The target, a PemK/MazF family toxin from a type II toxin-antitoxin system: MRRGEIWWADLPAPAGRRPVVVLSRNEAYVIRQLVTVAPVTTRIRRIPTEVSLGSDDGLPKACVVSLDTITTIPRQSLTQPIGPLSTEKLAEVERALRFALDQRGPGL

The starting binder, a nanobody: QLQLQESGPGLVKPSETLSLTCTVSGGSISLSGYFWGWIRQPPGKGLEWIGHINPGGMAMYNPSLENRVTISVDTSKNQFSLKLSSVTAADTAVYYCARLDFWNPSWDHRGQGTLVTVSS

In silico complex, binder last:
Amino acid sequence: MRRGEIWWADLPAPAGRRPVVVLSRNEAYVIRQLVTVAPVTTRIRRIPTEVSLGSDDGLPKACVVSLDTITTIPRQSLTQPIGPLSTEKLAEVERALRFALDQRGPGL
Amino acid sequence: QLQLQESGPGLVKPSETLSLTCTVSGGSISLSGYFWGWIRQPPGKGLEWIGHINPGGMAMYNPSLENRVTISVDTSKNQFSLKLSSVTAADTAVYYCARLDFWNPSWDHRGQGTLVTVSS
């Protein structure tokens, strides 16, 4: 698995089983047996930390990946690959992630 | 009733390209919510996922094979295909084509399988 791939994952309750976008760099994944992911959801809030996904991304309906709710899970919680994000979509995800993280450091 | 049928040569020489076609009947390959893929079972071993193609035509491959594998779709013929280049004896296996339901991802809908032997 690689950064920017979409997988089915078993997340802890209440999120449960859902698609996720892999955010970890490939090297970190191999070393630590953990992966950092962002959940995919059909609950669209239209906020800057969400990136739209749909049929062009291998998903059967309109949804978003949420960069404000990232989590780290065991590698084995990734159960089935779905498909990669395009280069352009991955760039959107990276911008949304940066936005989410920079909100935590005003006045730095 | 959905049916998947593998076709292609059963014998391939080392260093050549293994080429298989899956013909889909009783359903459309373009139907939303499904992936179309290839799995294989080497003699005496478990099933190995080779790759699949999503509804938009983008493919995803097993990292151990990705340098040698291509999966493509021909919607006009309701078929999808596998090409595996530079084969060795380790690629001898029963090859299955299969449909994956996005919402219940398992490889239960698959063809009968076809044995491909790599031998000089």
């Amino acid at each position: 698995m690689r950064r920017g791939e979409i997988w089915w994952a078993d997340l802890p309750a209440p999120a449960g089983r859902r698609p996720v976008v892999v955010l970890s760099r490939n090297e970190a994944y191999v070393i630590r047996q953990l992966v950092t992911v962002a959940p995919v959801t059909t609950r669209i809030r239209r906020i800057p930390t969400e990136v739209s996904l749909g049929s062009d991304d291998g998903l059967p309906k309109a949804c978003v990946v949420s960069l404000d709710t990232i989590t780290t899970i065991p590698r084995q919680s990734l159960t089935q690959p779905i498909g990669p994000l395009s280069t352009e979509k991955l760039a959107e995800v990276e911008r949304a992630l940066r936005f989410a993280l920079d909100q935590r450091g005003p006045g730095l | 009733q959905l049916q998947l049928q593998e076709s292609g040569p059963g014998l391939v020489k080392p260093s050549e390209t293994l080429s298989l076609t899956c013909t889909v009947s009783g359903g459309s390959i373009s139907l939303s919510g499904y992936f179309w893929g290839w799995i294989r079972q080497p003699p005496g071993k478990g099933l190995e996922w080779i790759g699949h193609i999503n509804p938009g035509g983008m493919a995803m491959y097993n990292p151990s094979l990705e340098n040698r594998v291509t999966i493509s779709v021909d919607t006009s013929k309701n078929q999808f295909s596998l090409k595996l280049s530079s084969v060795t004896a380790a690629d001898t296996a029963v090859y299955y084509c299969a449909r994956l339901d996005f919402w219940n991802p398992s490889w239960d809908h698959r063809g009968q399988g076809t044995l491909v032997t790599v031998s000089s």

The site centres on the target's strand residues Trp7, Trp8 and Gln80 to Pro84, with the adjoining loop from Gly58 to Lys61. The nanobody's CDR2 meets the strands through His52 and Met60, while CDR3 sets Phe102 between strands and loop. Residues are numbered sequentially along each chain, not by an antibody scheme. All structures, and all verdicts on binding, are computed rather than measured.

Trial 1 makes S32T and N54D in the starting binder, for a predicted loss. Beforehand, Ser32 in CDR1 grazes target Pro60, and Asn54 in CDR2 rests against target Gly58. The variant cannot be placed reliably. A new negative charge near the target's Asp56 and Asp57 may be unwelcome, but either change could be responsible. The starting binder remains the working design.

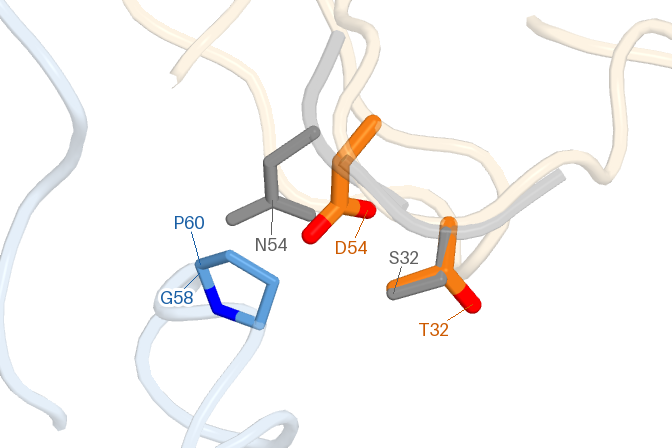
N54D and S32T beside target Gly58 and Pro60, with old side chains in gray, new ones in orange and target residues in blue. Dashes in these pictures mark polar contacts in a single prediction; the text follows the consensus of the predictions, so the two can differ.

Trial 2 pairs S32N with M58V and yields a predicted gain. Where serine only brushed target Pro60, Asn32 lies against it and hydrogen-bonds to its backbone. Binder position 58, in CDR2, just reaches target Pro84 with either side chain. Asparagine's longer polar reach is a plausible explanation, though the pair does not isolate it. Both changes enter the working design.

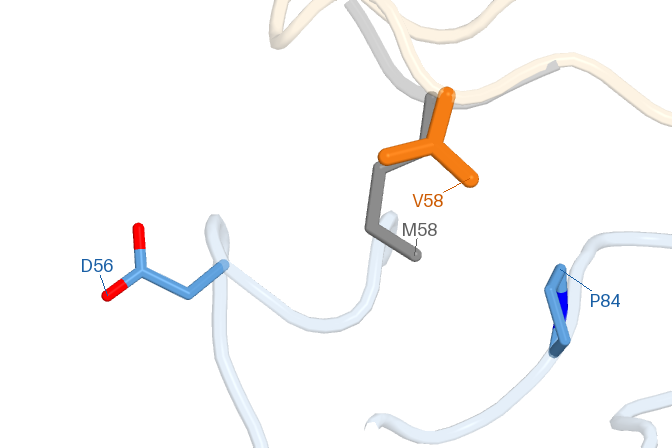
M58V with target Asp56 and Pro84.

In trial 3, M60I brings a predicted loss. The binder's Met60 spans target Glu5, Trp7, Pro81 and Gly83, whereas isoleucine reaches only Pro81 and Gly83. Binder Asn32 also lets go of target Pro60, and Asn54 replaces His52 in hydrogen-bonding to the target's Ile82 backbone. Both side chains are hydrophobic, so methionine's length and flexibility probably make the difference.

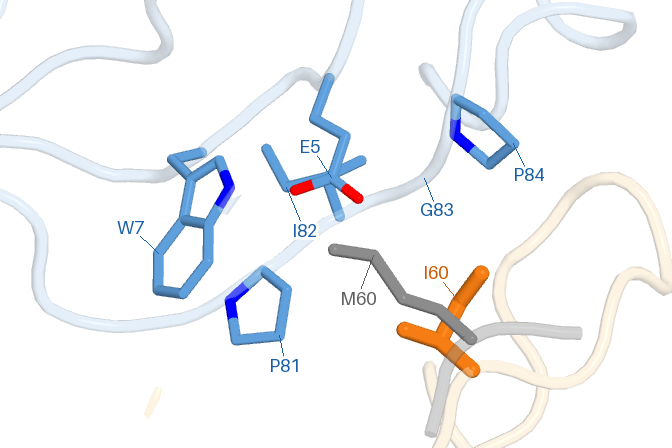
M60I among target Glu5, Trp7 and Pro81 to Pro84.

Trial 4, F102W, gives a large predicted loss. The binder's Phe102 nestles among target Trp8, Leu59, Pro60 and Ile82, and its backbone hydrogen-bonds to Trp8. With tryptophan, no dependable binding arrangement emerges. This hydrophobic hollow seems to fit a phenyl ring too closely to accept the larger indole.

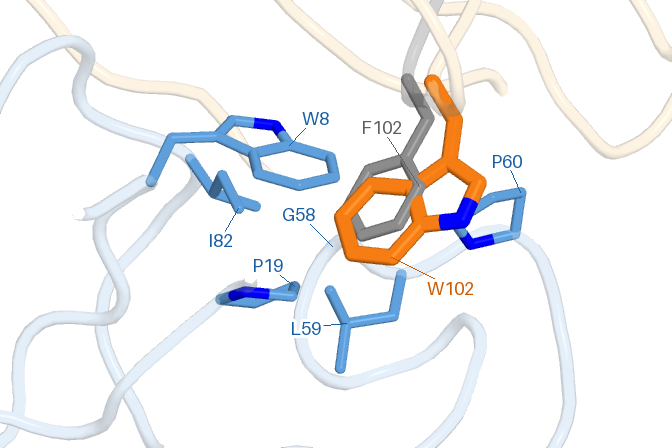
F102W among target Trp8, Leu59, Pro60 and Ile82.

Trial 5 combines H52L and M60Q, and the result is a predicted loss. His52 lay against target Pro81 and hydrogen-bonded to the Ile82 backbone; leucine, whose side chain cannot make that bond, meets target Trp8 instead. Gln60 touches target Ile82 and Gly83 but gives up Glu5, Trp7 and Pro81. The nanobody shifts, so that its Gly33 and Phe35 gain contacts with the target loop, its Asn32 leaves Pro60, and its Glu66 loses a salt bridge to target Arg2. The new contacts apparently do not repay the old.

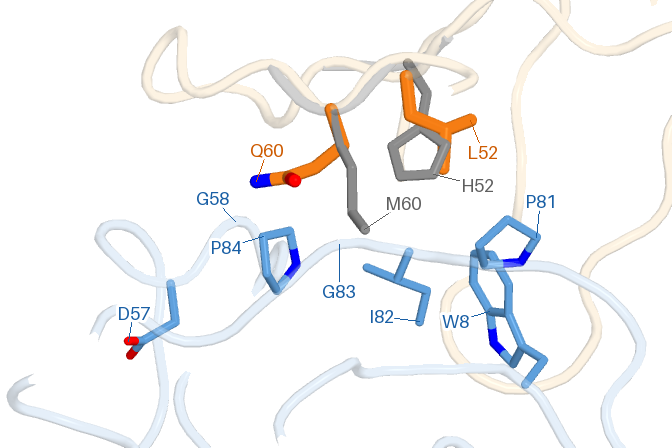
M60Q and H52L near target Trp8, Pro81, Ile82 and Gly83, with the old binder laid onto the new pose.

G33D and V58M, in trial 6, produce a large predicted loss. The binder's Gly33 and Val58 only skim target Pro60 and Pro84, respectively, yet the variant has no trustworthy placement. Methionine at 58 was accommodated in the starting binder, so suspicion falls on aspartate, which adds bulk and charge and restricts the backbone more than glycine does.

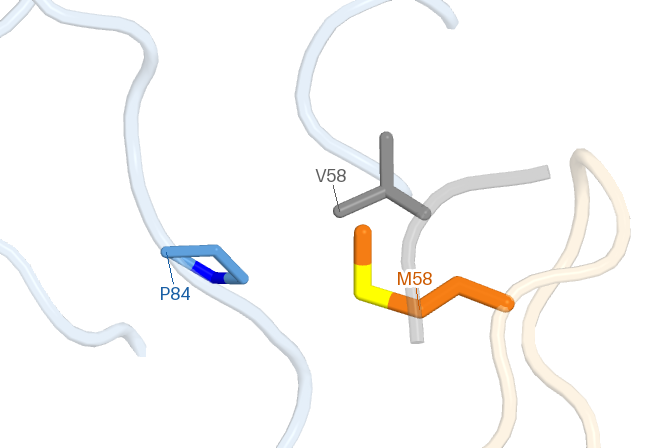
V58M beside target Pro84.

Trial 7 tests P105N alone, at a large predicted loss. Pro105, in CDR3, sits against target Trp8 and Gln80, and its replacement leaves the complex uncertain. Proline offers a compact nonpolar ring and also stiffens a loop. Asparagine does neither, so packing, loop shape or both may suffer.

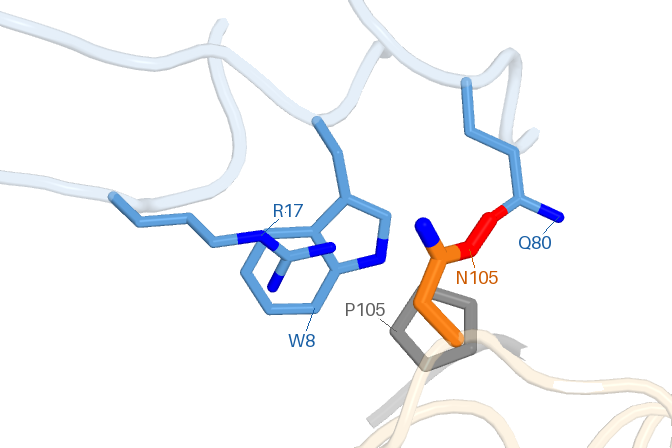
P105N with target Trp8, Arg17 and Gln80.

Trial 8 joins V58M to D108S and leaves predicted binding about level. Met58 lies more fully against target Pro84 than valine does, while CDR3 position 108 has no lasting contact before or after. Added contact, then, need not mean added affinity. Unless these changes cancel, the result also points toward G33D as the trouble in trial 6. Neither is kept.

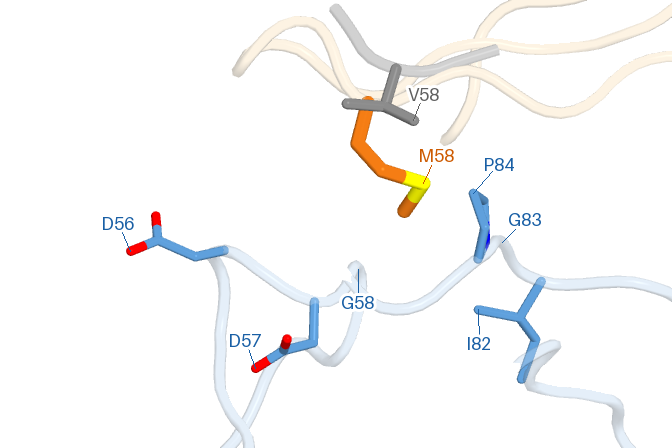
V58M between target Asp56 to Gly58 and Ile82 to Pro84.

With F35T and F102Y, trial 9 shows a large predicted loss. Both of these binder phenylalanines contact target Ile82, and the variant cannot be positioned with confidence. Threonine removes an aromatic surface from CDR1, and tyrosine would bring a hydroxyl into the largely nonpolar hollow. Either could be costly.

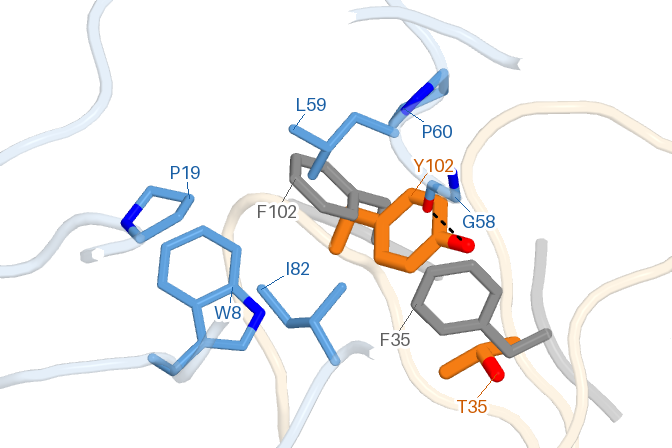
F102Y and F35T with target Trp8, Leu59, Pro60 and Ile82.

Trial 10 introduces N32L and F102V, for a large predicted loss. No reliable complex is available to show the new contacts. Leucine lacks the amide that suits Asn32 to the target's Pro60 backbone, and valine is probably too short to bridge target Trp8 and the loop as phenylalanine does.

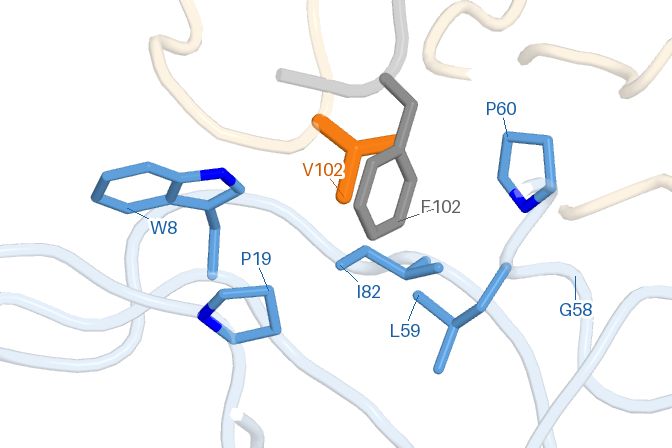
F102V among target Trp8, Leu59, Pro60 and Ile82.

In trial 11, N32L and H52L together cause a large predicted loss. The original residues hydrogen-bond to the target backbone at Pro60 and Ile82, respectively. Leucine side chains can do so at neither place, which may be why this variant finds no convincing position.

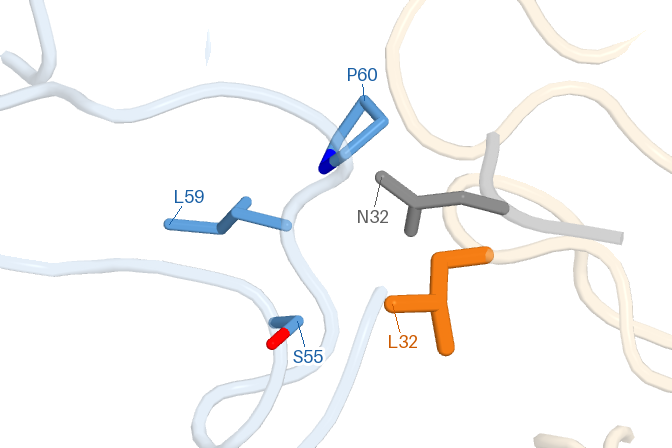
N32L near target Ser55, Leu59 and Pro60, with the variant laid onto the earlier design's pose.

Trial 12 makes N32P and P105D, and a large predicted loss follows. The changes replace the binder's partners for target Pro60 and for Trp8 and Gln80, and the new contacts cannot be read with confidence. Proline may distort CDR1, while aspartate puts a charge where a nonpolar ring sat. Given trial 7, removing the binder's Pro105 could be enough.

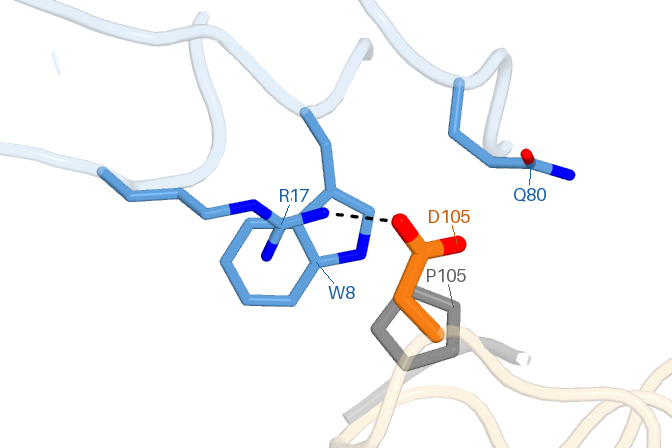
P105D with target Trp8, Arg17 and Gln80.

Trial 13 is the single change N32F, a predicted loss. Phenylalanine settles against target Ser55, giving up asparagine's packing and hydrogen bond at target Pro60. This edge of the site appears to prefer a modest polar side chain that reaches the backbone over a bulky hydrophobic one.

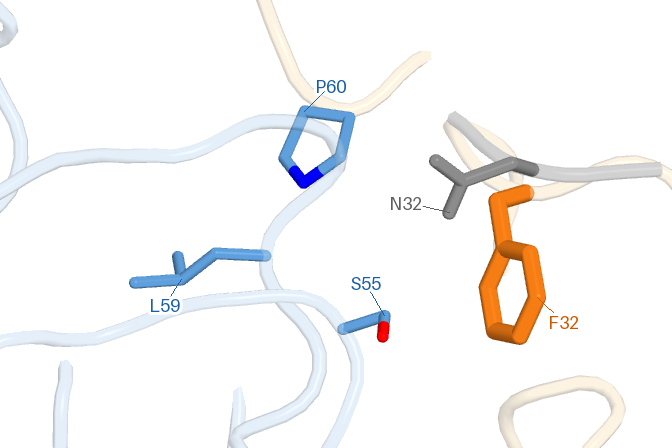
N32F beside target Ser55, Leu59 and Pro60.

Trial 14 is the single change A59M, a large predicted gain. Ala59 in CDR2 has no persistent contact with the target, and methionine only grazes target Pro84. The contacts do not explain an effect of this size, although an influence on the neighbouring binder residue Met60 is conceivable. A59M joins S32N and M58V in the working design.

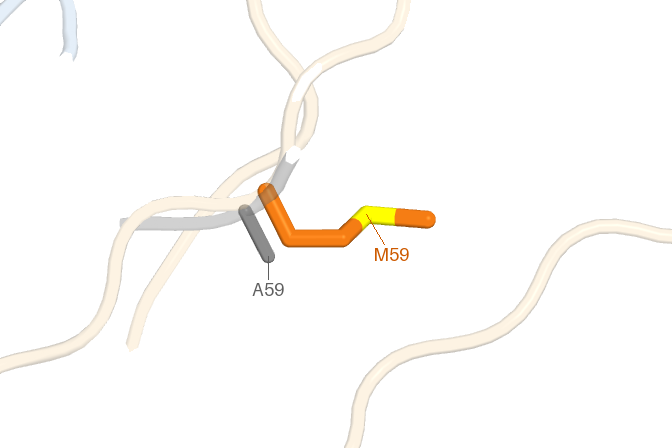
A59M, with no target residue close enough to be drawn.

G56N and F102D give trial 15 a large predicted loss. The binder's Gly56 lightly touches target Ser55 and Gly58, where an added side chain may crowd the fit. Aspartate at 102 would trade aromatic packing for a charge in the hydrophobic hollow, which is usually expensive. With no credible arrangement for the variant, both explanations remain inferences.

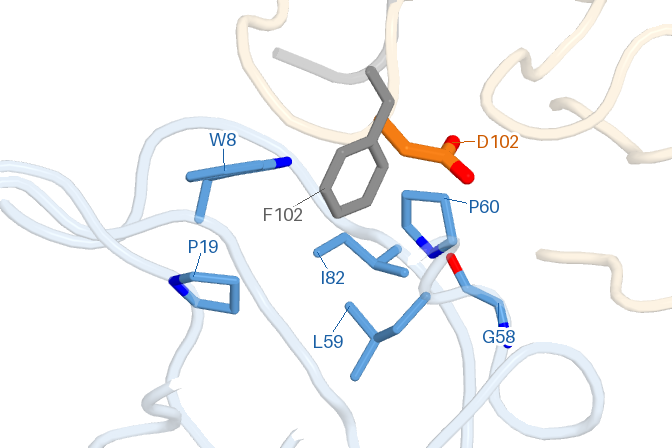
F102D among target Trp8, Leu59, Pro60 and Ile82.

Trial 16 combines P55G and L100A for a predicted gain. Pro55 in CDR2 and Leu100 in CDR3 make only glancing contact with target Gly58 and Gln80, respectively, and their smaller replacements make none that lasts. The new contacts lie elsewhere: binder Asn54 hydrogen-bonds to the target's Gly58 backbone, and binder Val58 presses against target Asp57 and Gly83. Added flexibility or reduced bulk may let CDR2 settle closer. Both changes are carried forward.

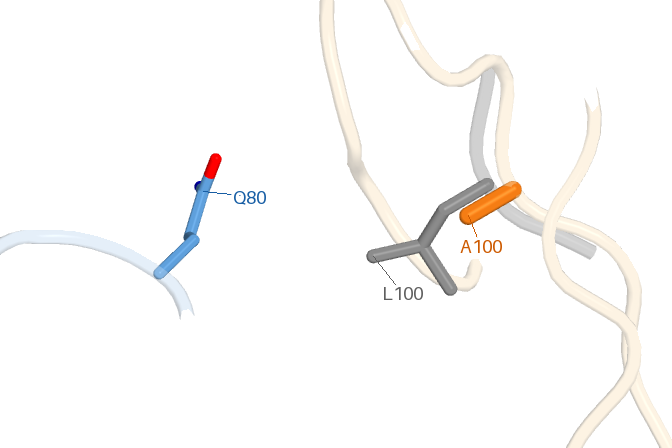
L100A beside target Gln80.

In trial 17, M59L and M60V lead to a large predicted loss. Leu59 gives up a faint touch on target Pro84. Val60 keeps target Pro81 but no longer reaches Glu5, Trp7 or Gly83, and the bond from binder His52 to target Ile82 disappears. This echoes the shorter, branched side chain of trial 3, though removing Met59 may also contribute.

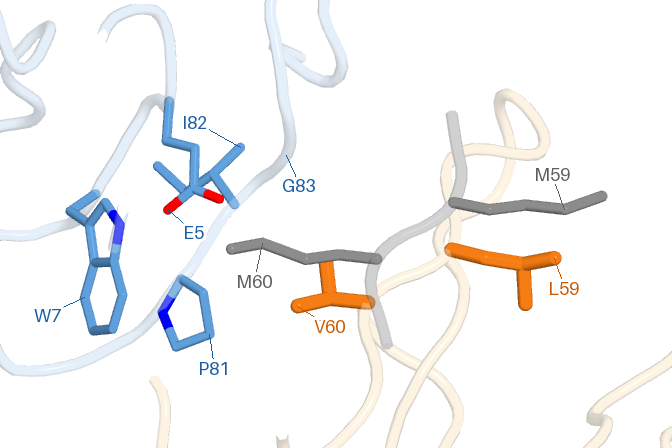
M60V and M59L with target Glu5, Trp7 and Pro81 to Gly83.

Trial 18, H52E, results in a large predicted loss. Histidine rests on target Pro81 and hydrogen-bonds to the Ile82 backbone, whereas the glutamate variant has no well-defined placement. If histidine donates that bond to a carbonyl oxygen, a charged glutamate could not substitute, and it also lacks a ring to lay against the proline.

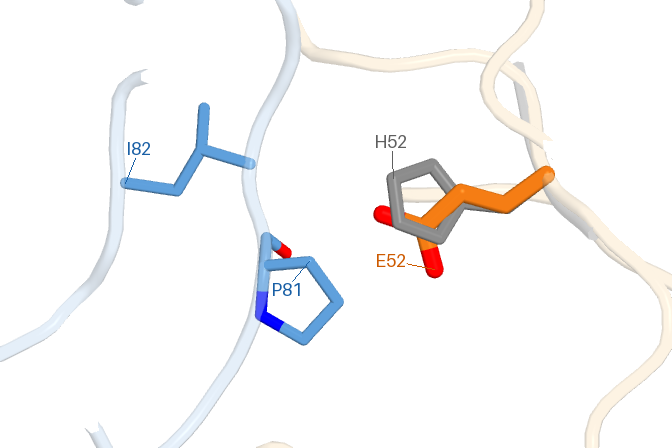
H52E near target Pro81 and Ile82, with the variant laid onto the earlier design's pose.

The best design overall is that of trial 16, which carries S32N, P55G, M58V, A59M and L100A. It shows a large predicted gain over the start, and its interface is modelled with confidence.

Its sequence: QLQLQESGPGLVKPSETLSLTCTVSGGSISLNGYFWGWIRQPPGKGLEWIGHINGGGVMMYNPSLENRVTISVDTSKNQFSLKLSSVTAADTAVYYCARADFWNPSWDHRGQGTLVTVSS

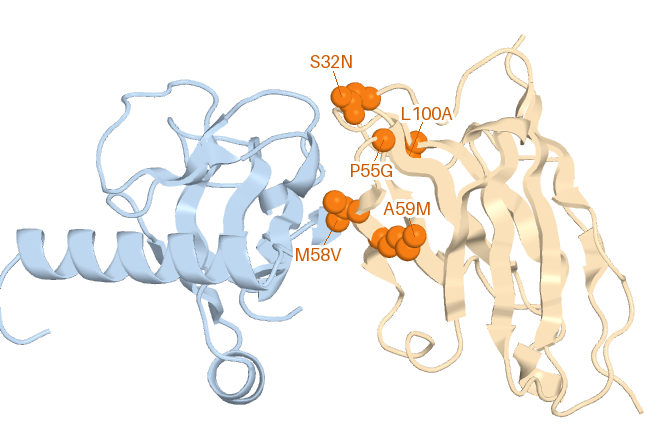
The whole final complex, with the target in pale blue, the binder in pale orange and the side chains that differ from the start as orange spheres.

The predictions favor a binder that combines closely fitted hydrophobic side chains with hydrogen bonds to the target's backbone. In CDR3, that means phenylalanine at 102 among target Trp8, Leu59, Pro60 and Ile82, and proline at 105 against target Gln80. In CDR2, it means histidine at 52 for target Pro81 and the Ile82 backbone, and a long, unbranched, nonpolar methionine at 60 that reaches target Glu5 and Trp7. Asparagines at 32 and 54 suit the target loop, although in the final model Asn32 keeps its packing on Pro60 without the hydrogen bond. Binder Phe35, Trp49, Glu66 and Trp103 complete the interface, but none is tested alone.

Around this core, the predictions favor methionine at 59 and the small pair Gly55 and Ala100, despite their having little or no direct contact. They disfavor replacing the binder's Phe102, Pro105 or His52, shorter branched side chains at 60, and a bulky aromatic at 32. Every variant that adds an acidic residue at the interface also shows a predicted loss, though only H52E isolates such a change.